Client: The target is the phage integrase from Roseobacter sp. CCS2.

Target sequence: MREEFEIVATDRARLVYELCLGLGQRIGDILKIRWDHINDGHYDLTQGKTGKFLRIPLTDRLKSYLDTVEKKGLTVITDNVGRPVKYRTIA

Starting binder: HPSRRELFEELDRVVEEFLELADRMPEGALSPEAAESFEVGELARKQREKVERMGELLEEIKAQ

Predicted starting complex, target first:
């Protein structure tokens, strides 16, 4: 039996973990990963500054996991109401 | 043996540390050219340590 804070914390951490495991250690901007950039078993990344495209294949594990995730918003990683998570970097 | 709450608190802390490292990652870090950067390599190594720790914590929470 899980409480709501446990569900939110576990879901976010699991998403981060599975995305890193499946997309590789060089994902630098995981908070910006978007559902509409996942196509045909690949993650299509457009780097915002250069416009360069990368196509990163998803593992079967990552694809299977993402099929179970509720799409609450634009990004894969969201808060409980579907908004992008902003990492706190200021005091 | 940490409590269930302590596991979730540590898990949350590790995720935040990972995301802090991700925020420091320069744009283009996913490109092959960036892979040779010493700074990118160090950030990526630290992030891998955090991912490994997340996996351990998730397994412990699941076992409870």
């Amino acid at each position: 039996m899980r409480e709501e804070f446990e569900i939110v914390a576990t879901d976010r951490a699991r998403l981060v973990y599975e995305l890193c495991l499946g997309l590789g250690q060089r994902i630098g901007d995981i908070l910006k990963i978007r559902w509409d950039h996942i196509n045909d078993g690949h993650y299509d990344l457009t780097q915002g500054k250069t416009g360069k495209f990368l196509r990163i294949p998803l593992t079967d594990r990552l694809k299977s996991y993402l099929d179970t995730v509720e799409k609450k918003g634009l990004t894969v990683i969201t808060d409980n109401v579907g908004r992008p998570v902003k990492y706190r970097t200021i005091a | 043996h940490p409590s269930r709450r302590e596991l979730f608190e540590e898990l949350d802390r590790v995720v935040e540390e990972f995301l802090e490292l991700a925020d420091r990652m320069p744009e283009g870090a996913l490109s092959p050219e960036a892979a040779e950067s010493f700074e990118v390599g160090e950030l990526a190594r630290k992030q891998r340590e955090k991912v490994e720790r997340m996996g351990e914590l998730l397994e412990e929470i699941k076992a409870q």

Consultant: Every structure and binding outcome here is a computed prediction, and nothing has been measured.

Client: What does the first trial, the binder replacement E27P, do?

Consultant: It gives a better predicted binder and becomes the parent sequence. E27, in the loop after helix 1, touches the target's K49 and hydrogen-bonds to its backbone, whereas proline has no lasting target contact. Meanwhile, binder L11 reaches the target's T10, and binder E16 meets the target's R12 and hydrogen-bonds to its Y87. Proline may stiffen the loop in a shape that seats helix 1 better.

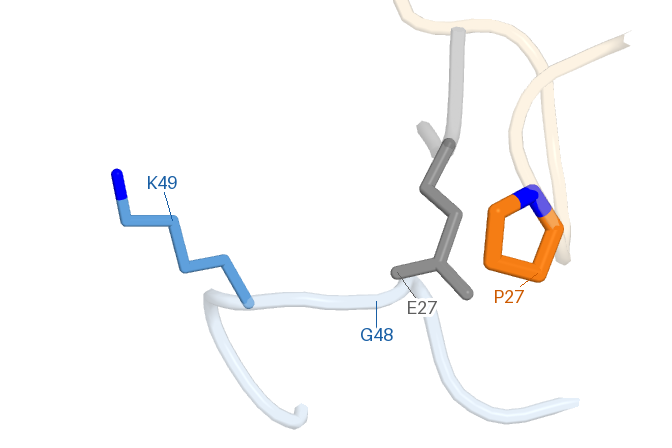
Binder E27P near target G48 and K49, with the old side chain gray, the new one orange and target residues blue. These views use one predicted model apiece and draw its polar contacts as dashes; only those that persist from model to model count as bonds in the text.

Client: What about F8Y+F18W+L30V?

Consultant: That is expected to hurt badly, so the parent sequence stays. In helix 1, Y8 loses phenylalanine's contact with the target's T10, while W18 adds the target's L31 to the nonpolar patch of V16, C20 and I30. In the loop, V30 gives up leucine's contact and backbone hydrogen bond with the target's R26. Hydrogen bonds to the target's Y87 also disappear. No single replacement can be blamed.

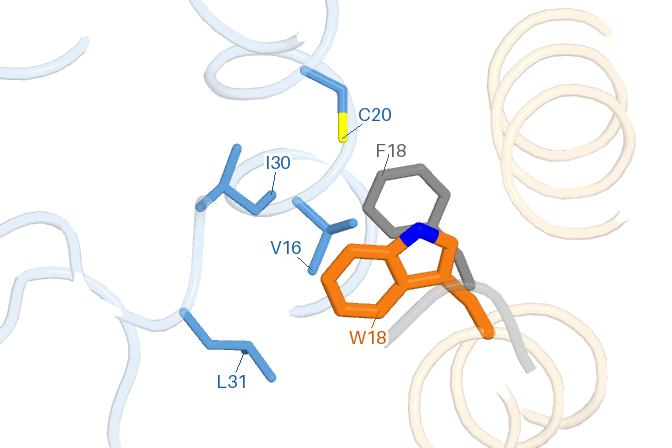
Binder F18W beside target V16, C20, I30 and L31.

Client: And L58F on its own?

Consultant: It makes a poorer predicted binder and is set aside. In helix 3, leucine lies against the target's A13 and Y17, and phenylalanine also reaches R14. However, binder L11 leaves the target's T10, and binder L30 loses its backbone bond to the target's R26. The larger ring may nudge the rest of the binder out of place.

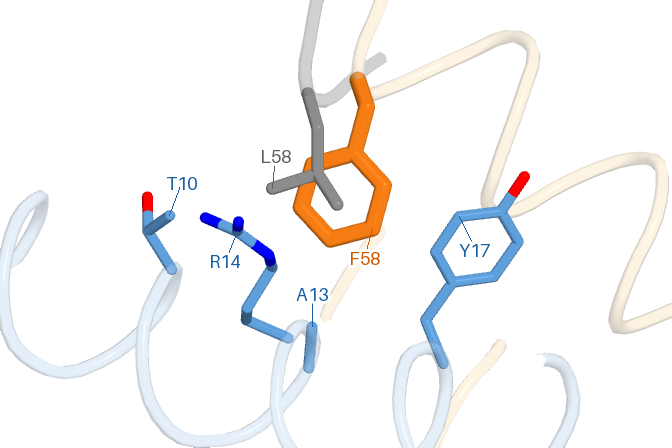
Binder L58F with target T10, A13, R14 and Y17.

Client: How does E16I+S31N fare?

Consultant: The pair is expected to hurt, and is dropped. E16, in helix 1, has a salt bridge to the target's R12 and a hydrogen bond to its Y87. Isoleucine can form neither and touches the target's I90 instead. In the loop, N31 meets the target's Q47 more fully than serine does. Losing glutamate's polar bonds is a plausible cause, though the replacements are not separated.

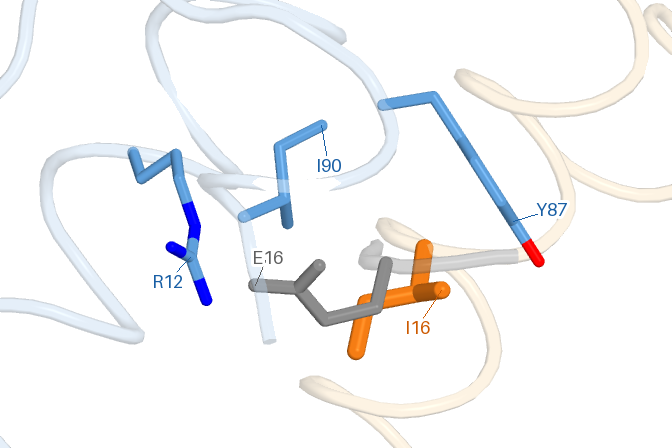
Binder E16I among target R12, Y87 and I90.

Client: What happens with F8I+A29G?

Consultant: This is a better predicted binder, and the new parent sequence. F8 spans the target's F5, E6 and T10, while the smaller isoleucine touches only E6. Binder E9 and D12 now settle against the target's F5, with D12 also reaching A9. In the loop, G29 trades alanine's contact with the target's L45 for a backbone hydrogen bond to its I27. Less bulk in helix 1 or glycine's backbone freedom could explain the gain.

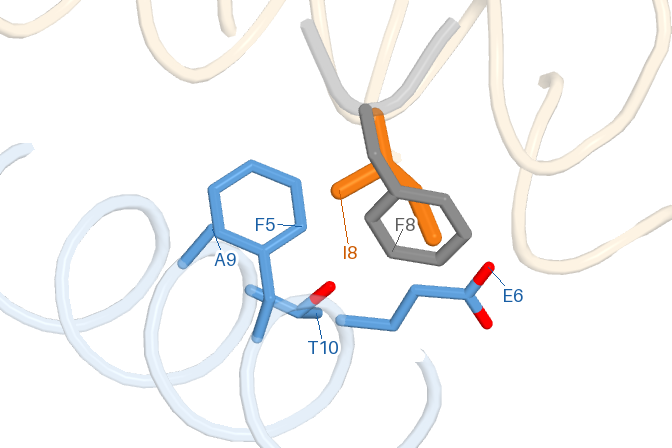
Binder F8I beside target F5, E6, A9 and T10.

Client: What does E9D+F18M do?

Consultant: It is expected to hurt greatly, and is not kept. Both sit in helix 1. The shorter D9 no longer reaches the target's F5, and M18 leaves the target's V16, C20 and I30 for I27. The binder shifts, and its D12 loses the salt bridge to the target's R12. A flexible methionine may anchor that nonpolar patch less well than a ring, but D9 could contribute too.

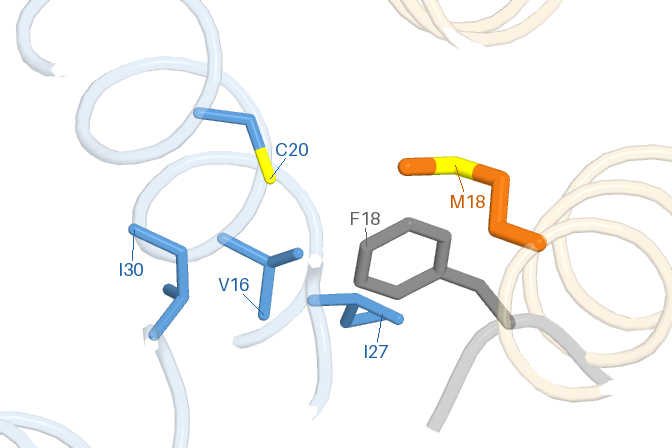
Binder F18M with target V16, C20, I27 and I30.

Client: And D12Q+M25K?

Consultant: The result is a much poorer predicted binder that docks differently, so the parent sequence stands. D12, in helix 1, touches the target's F5 and A9 and pairs with its R12. Neutral glutamine retains only A9. In the loop, M25 grazes the target's G28 and D29, whereas lysine finds no stable partner. Either removing the negative charge or adding the positive one could be responsible.

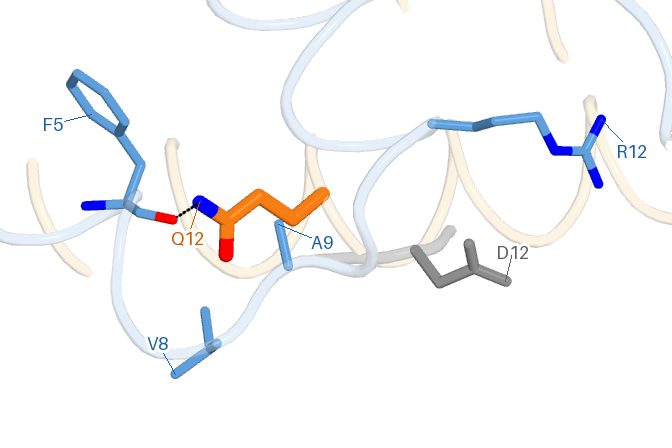
Binder D12Q near target F5, V8, A9 and R12.

Client: What about P26E+E33W+G55F?

Consultant: They are expected to hurt severely and are discarded. No reliable bound arrangement emerges, so only the old contacts offer clues. P26, in the loop, brushes the target's D29, which might repel a glutamate. G55, in helix 3, lies close to the target's Y17, perhaps leaving no room for a ring. E33, in helix 2, has no regular target contact.

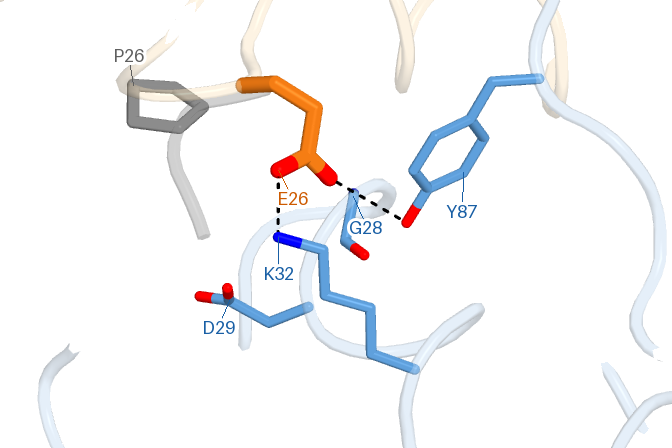
Binder P26E near target G28, D29, K32 and Y87.

Client: How does E16I+P26R+L58Q come out?

Consultant: It is a far poorer predicted binder, with no dependable placement, and is dropped. The replacements remove the glutamate bonded to the target's R12 and Y87, take a rigid proline from the loop, and substitute a polar amide for the leucine against the target's Y17. Any of these could matter.

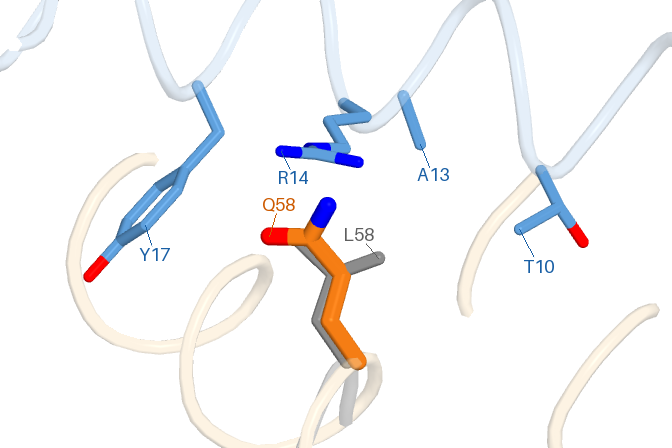
Binder L58Q, with the variant laid onto the earlier design's pose, near target T10, A13, R14 and Y17.

Client: And V15E+M25N?

Consultant: Expect these to hurt heavily, leaving the parent sequence unchanged. The docking is too uncertain to read new contacts. V15, in helix 1, nestles against the target's R12, A13 and V16, a largely nonpolar spot where burying a charge would probably be costly. Asparagine also shortens the loop side chain beside the target's G28 and D29 and makes it polar.

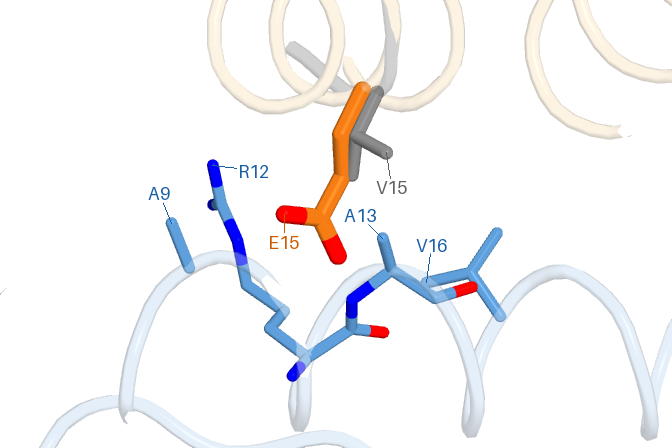
Binder V15E, with the variant laid onto the earlier design's pose, near target A9, R12, A13 and V16.

Client: What comes of E9A+A22F+L58A?

Consultant: A much poorer predicted binder, which has no trustworthy docking and is not kept. The alanines trim side chains that touch the target's F5 and Y17. A22, late in helix 1, sits just beside the target's D29 and I30, where phenylalanine may be too big. Lost contact and crowding are both possible.

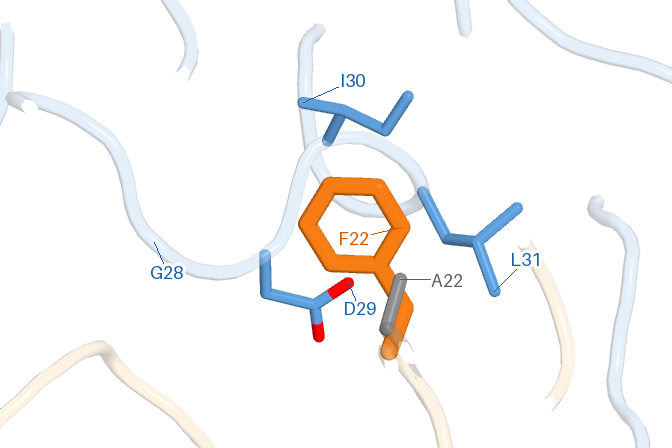
Binder A22F, with the variant laid onto the earlier design's pose, near target G28, D29, I30 and L31.

Client: What does L58F do in the current parent sequence?

Consultant: Predicted binding is about the same, so it is not adopted. Leucine here touches only the target's Y17, and phenylalanine adds A13 and R14. Unlike in the earlier trial, no contacts disappear elsewhere, which may be why the ring is now tolerated. Wider contact alone brings no clear gain.

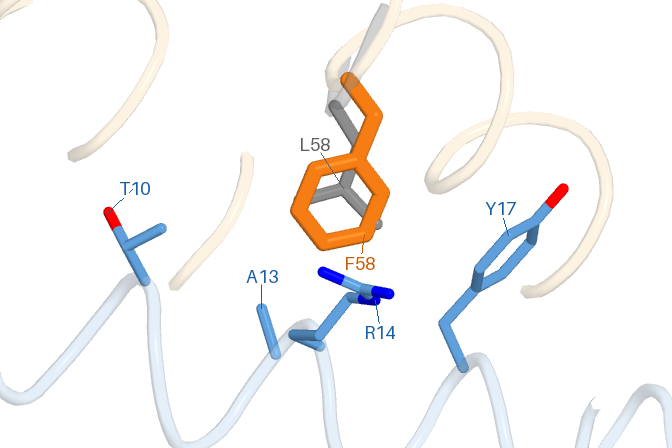
Binder L58F against target T10, A13, R14 and Y17.

Client: And A35L+E36K+L58F?

Consultant: This combination is expected to help, and becomes the parent sequence. F58 again spans the target's A13, R14 and Y17. Binder L30 regains its backbone bond to the target's R26 and touches its G28. Since L58F alone is neutral, the gain seems to need one or both helix 2 replacements. Neither position holds a target contact before or after, so their effect is presumably indirect.

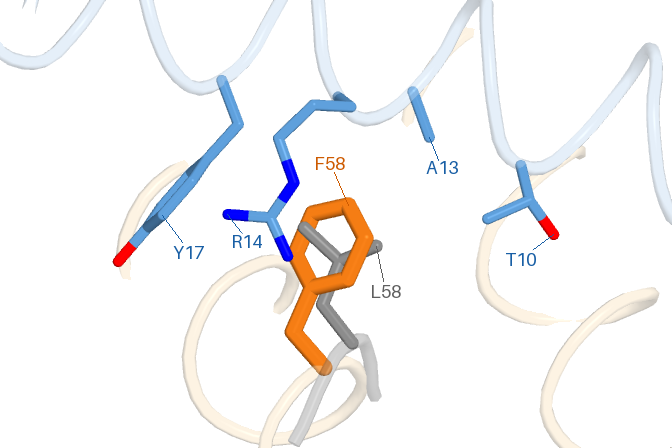
Binder L58F alongside target T10, A13, R14 and Y17.

Client: What about R24W?

Consultant: It yields a poorer predicted binder and is left out. R24, at the end of helix 1, skims the target's R88. Tryptophan touches and hydrogen-bonds to the target's T89, but binder R5, A22 and L30 lose their links to target E6, L31 and G28, respectively. The new contact at the edge apparently fails to repay those losses.

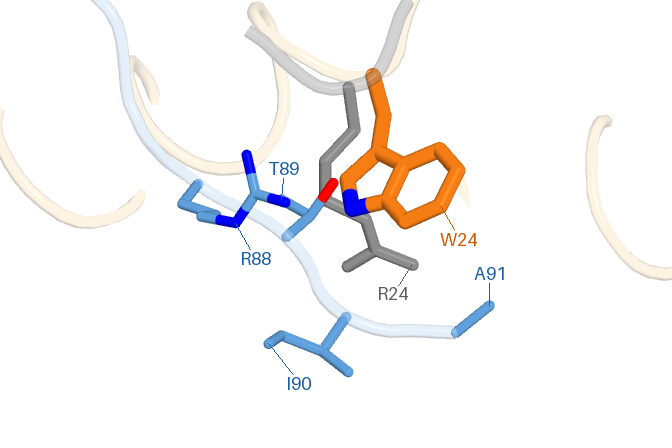
Binder R24W near target R88, T89, I90 and A91.

Client: How does L11F+L19D do?

Consultant: It is expected to hurt a great deal, and is discarded. In helix 1, L11 rests on the target's A13, and L19 on its V16, L31 and Y87. The variant docks differently, with F11 at the target's Y87 and I90, and D19 at its R26 and the backbone of I27. Aspartate probably suits leucine's nonpolar site poorly, though the bulkier F11 may also force the move.

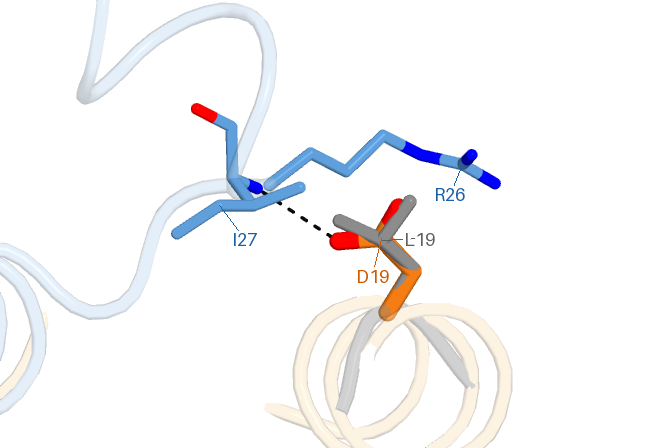
Binder L19D, with the old binder laid onto the new pose, near target R26 and I27.

Client: And R5K+L19F+G29A?

Consultant: That is a far poorer predicted binder, so the parent sequence stays. Early in helix 1, K5 loses arginine's contacts with the target's R2, F5 and E6, although binder R4 takes over the E6 salt bridge. F19 keeps leucine's partners and adds the target's R12, I77 and V85, yet binder D12 and V15 lose contacts. Like glycine, A29 only skirts the target. The ring may lever helix 1 away, but its effect is not isolated.

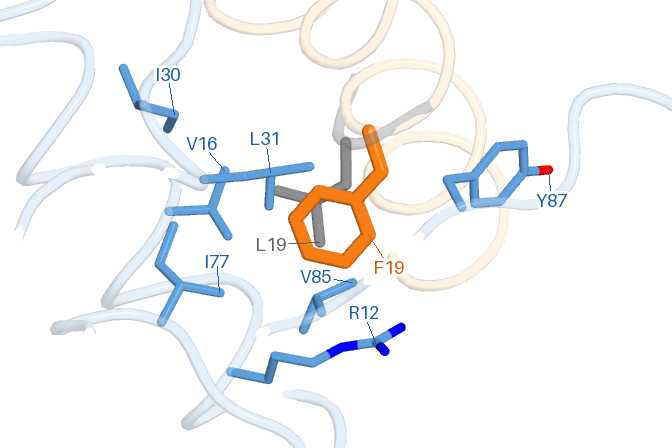
Binder L19F among target R12, V16, I30, L31, I77, V85 and Y87.

Client: What happens with I8E+P27I?

Consultant: They are expected to hurt sharply and are dropped, with no credible bound arrangement. I8 touches the target's E6, so glutamate could bring like charges together. P27 makes only glancing contact with the target's D29 and G48, but replacing it may loosen the loop.

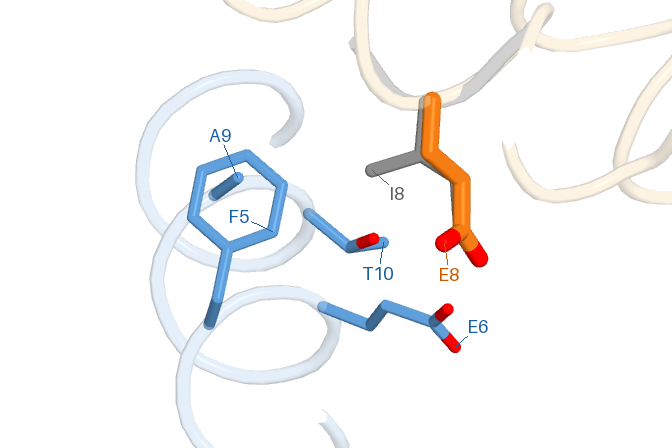
Binder I8E, with the variant laid onto the earlier design's pose, near target F5, E6, A9 and T10.

Client: What about G28K+L30W+F58W?

Consultant: This much poorer predicted binder cannot be placed reliably and is not kept. In the loop, binder G28 lies close to the target's D29 and its L45 to G48 stretch, while binder L30 fits against target R26 and G28. F58 already covers the target's A13, R14 and Y17. Every replacement adds bulk, so crowding is a reasonable guess.

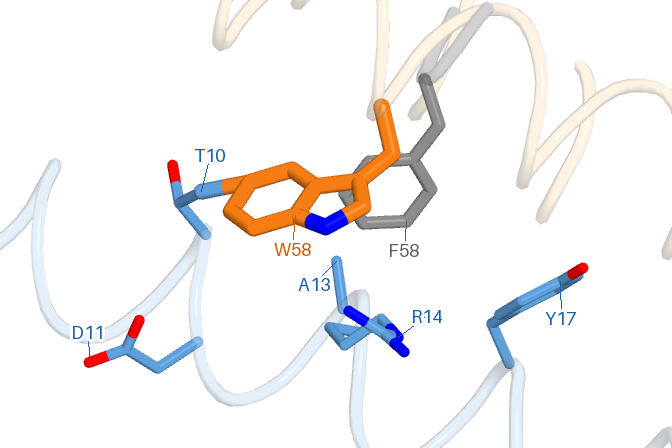
Binder F58W with target T10, D11, A13, R14 and Y17.

Client: And M25R?

Consultant: Even alone, it is expected to hurt greatly, and the parent sequence stands. Methionine lies against the target's G28 and D29. Arginine keeps only G28 and forms no salt bridge with D29. Binder D23 and Q47 also lose hydrogen bonds to the backbone of target Y87 and G28, respectively. Together with the lysine and asparagine trials, this suggests that the loop position prefers a nonpolar side chain.

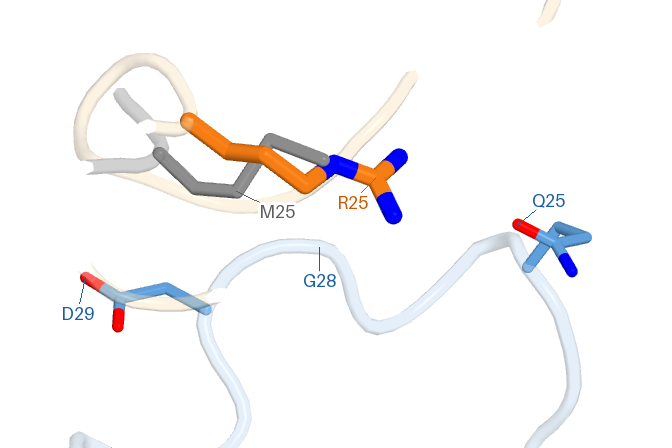
Binder M25R near target Q25, G28 and D29.

Client: Which design is best overall?

Consultant: The one carrying F8I+E27P+A29G+A35L+E36K+L58F. It is a far better predicted binder than the start, with a confidently modelled interface.

Final binder: HPSRRELIEELDRVVEEFLELADRMPPGGLSPEALKSFEVGELARKQREKVERMGELFEEIKAQ

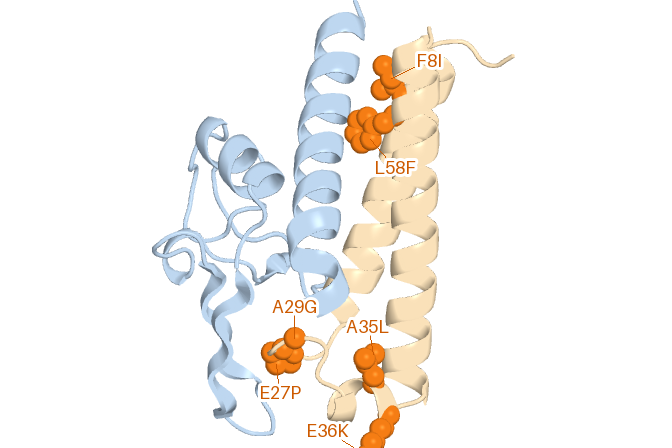
The whole final complex, with the target pale blue, the binder pale orange and side chains that differ from the start as orange spheres.

Client: So what does this target want from a binder?

Consultant: The predictions favor a nonpolar center, with binder L11, V15, F18, L19 and A22 covering the target's A13, V16, C20, I30, L31 and Y87. Binder V51, M54 and F58 surround the target's Y17. Around that center, they favor acidic side chains: binder D12 and E16 pair with the target's R12, and binder D23 with its R88. Binder R5 supplies the opposite charge for the target's E6.

In the binder's loop, the favored pattern is nonpolar M25 and L30, proline at 27, and glycines at 28 and 29. Designs fare poorly with charge at binder positions 8, 15, 19 or 25, or extra bulk at 18, 19, 22, 24, 30 or 55. Of those warnings, only M25R and R24W rest on single replacements. The predictions favor preserving the fit of the whole interface over enlarging one side chain to reach more of the target.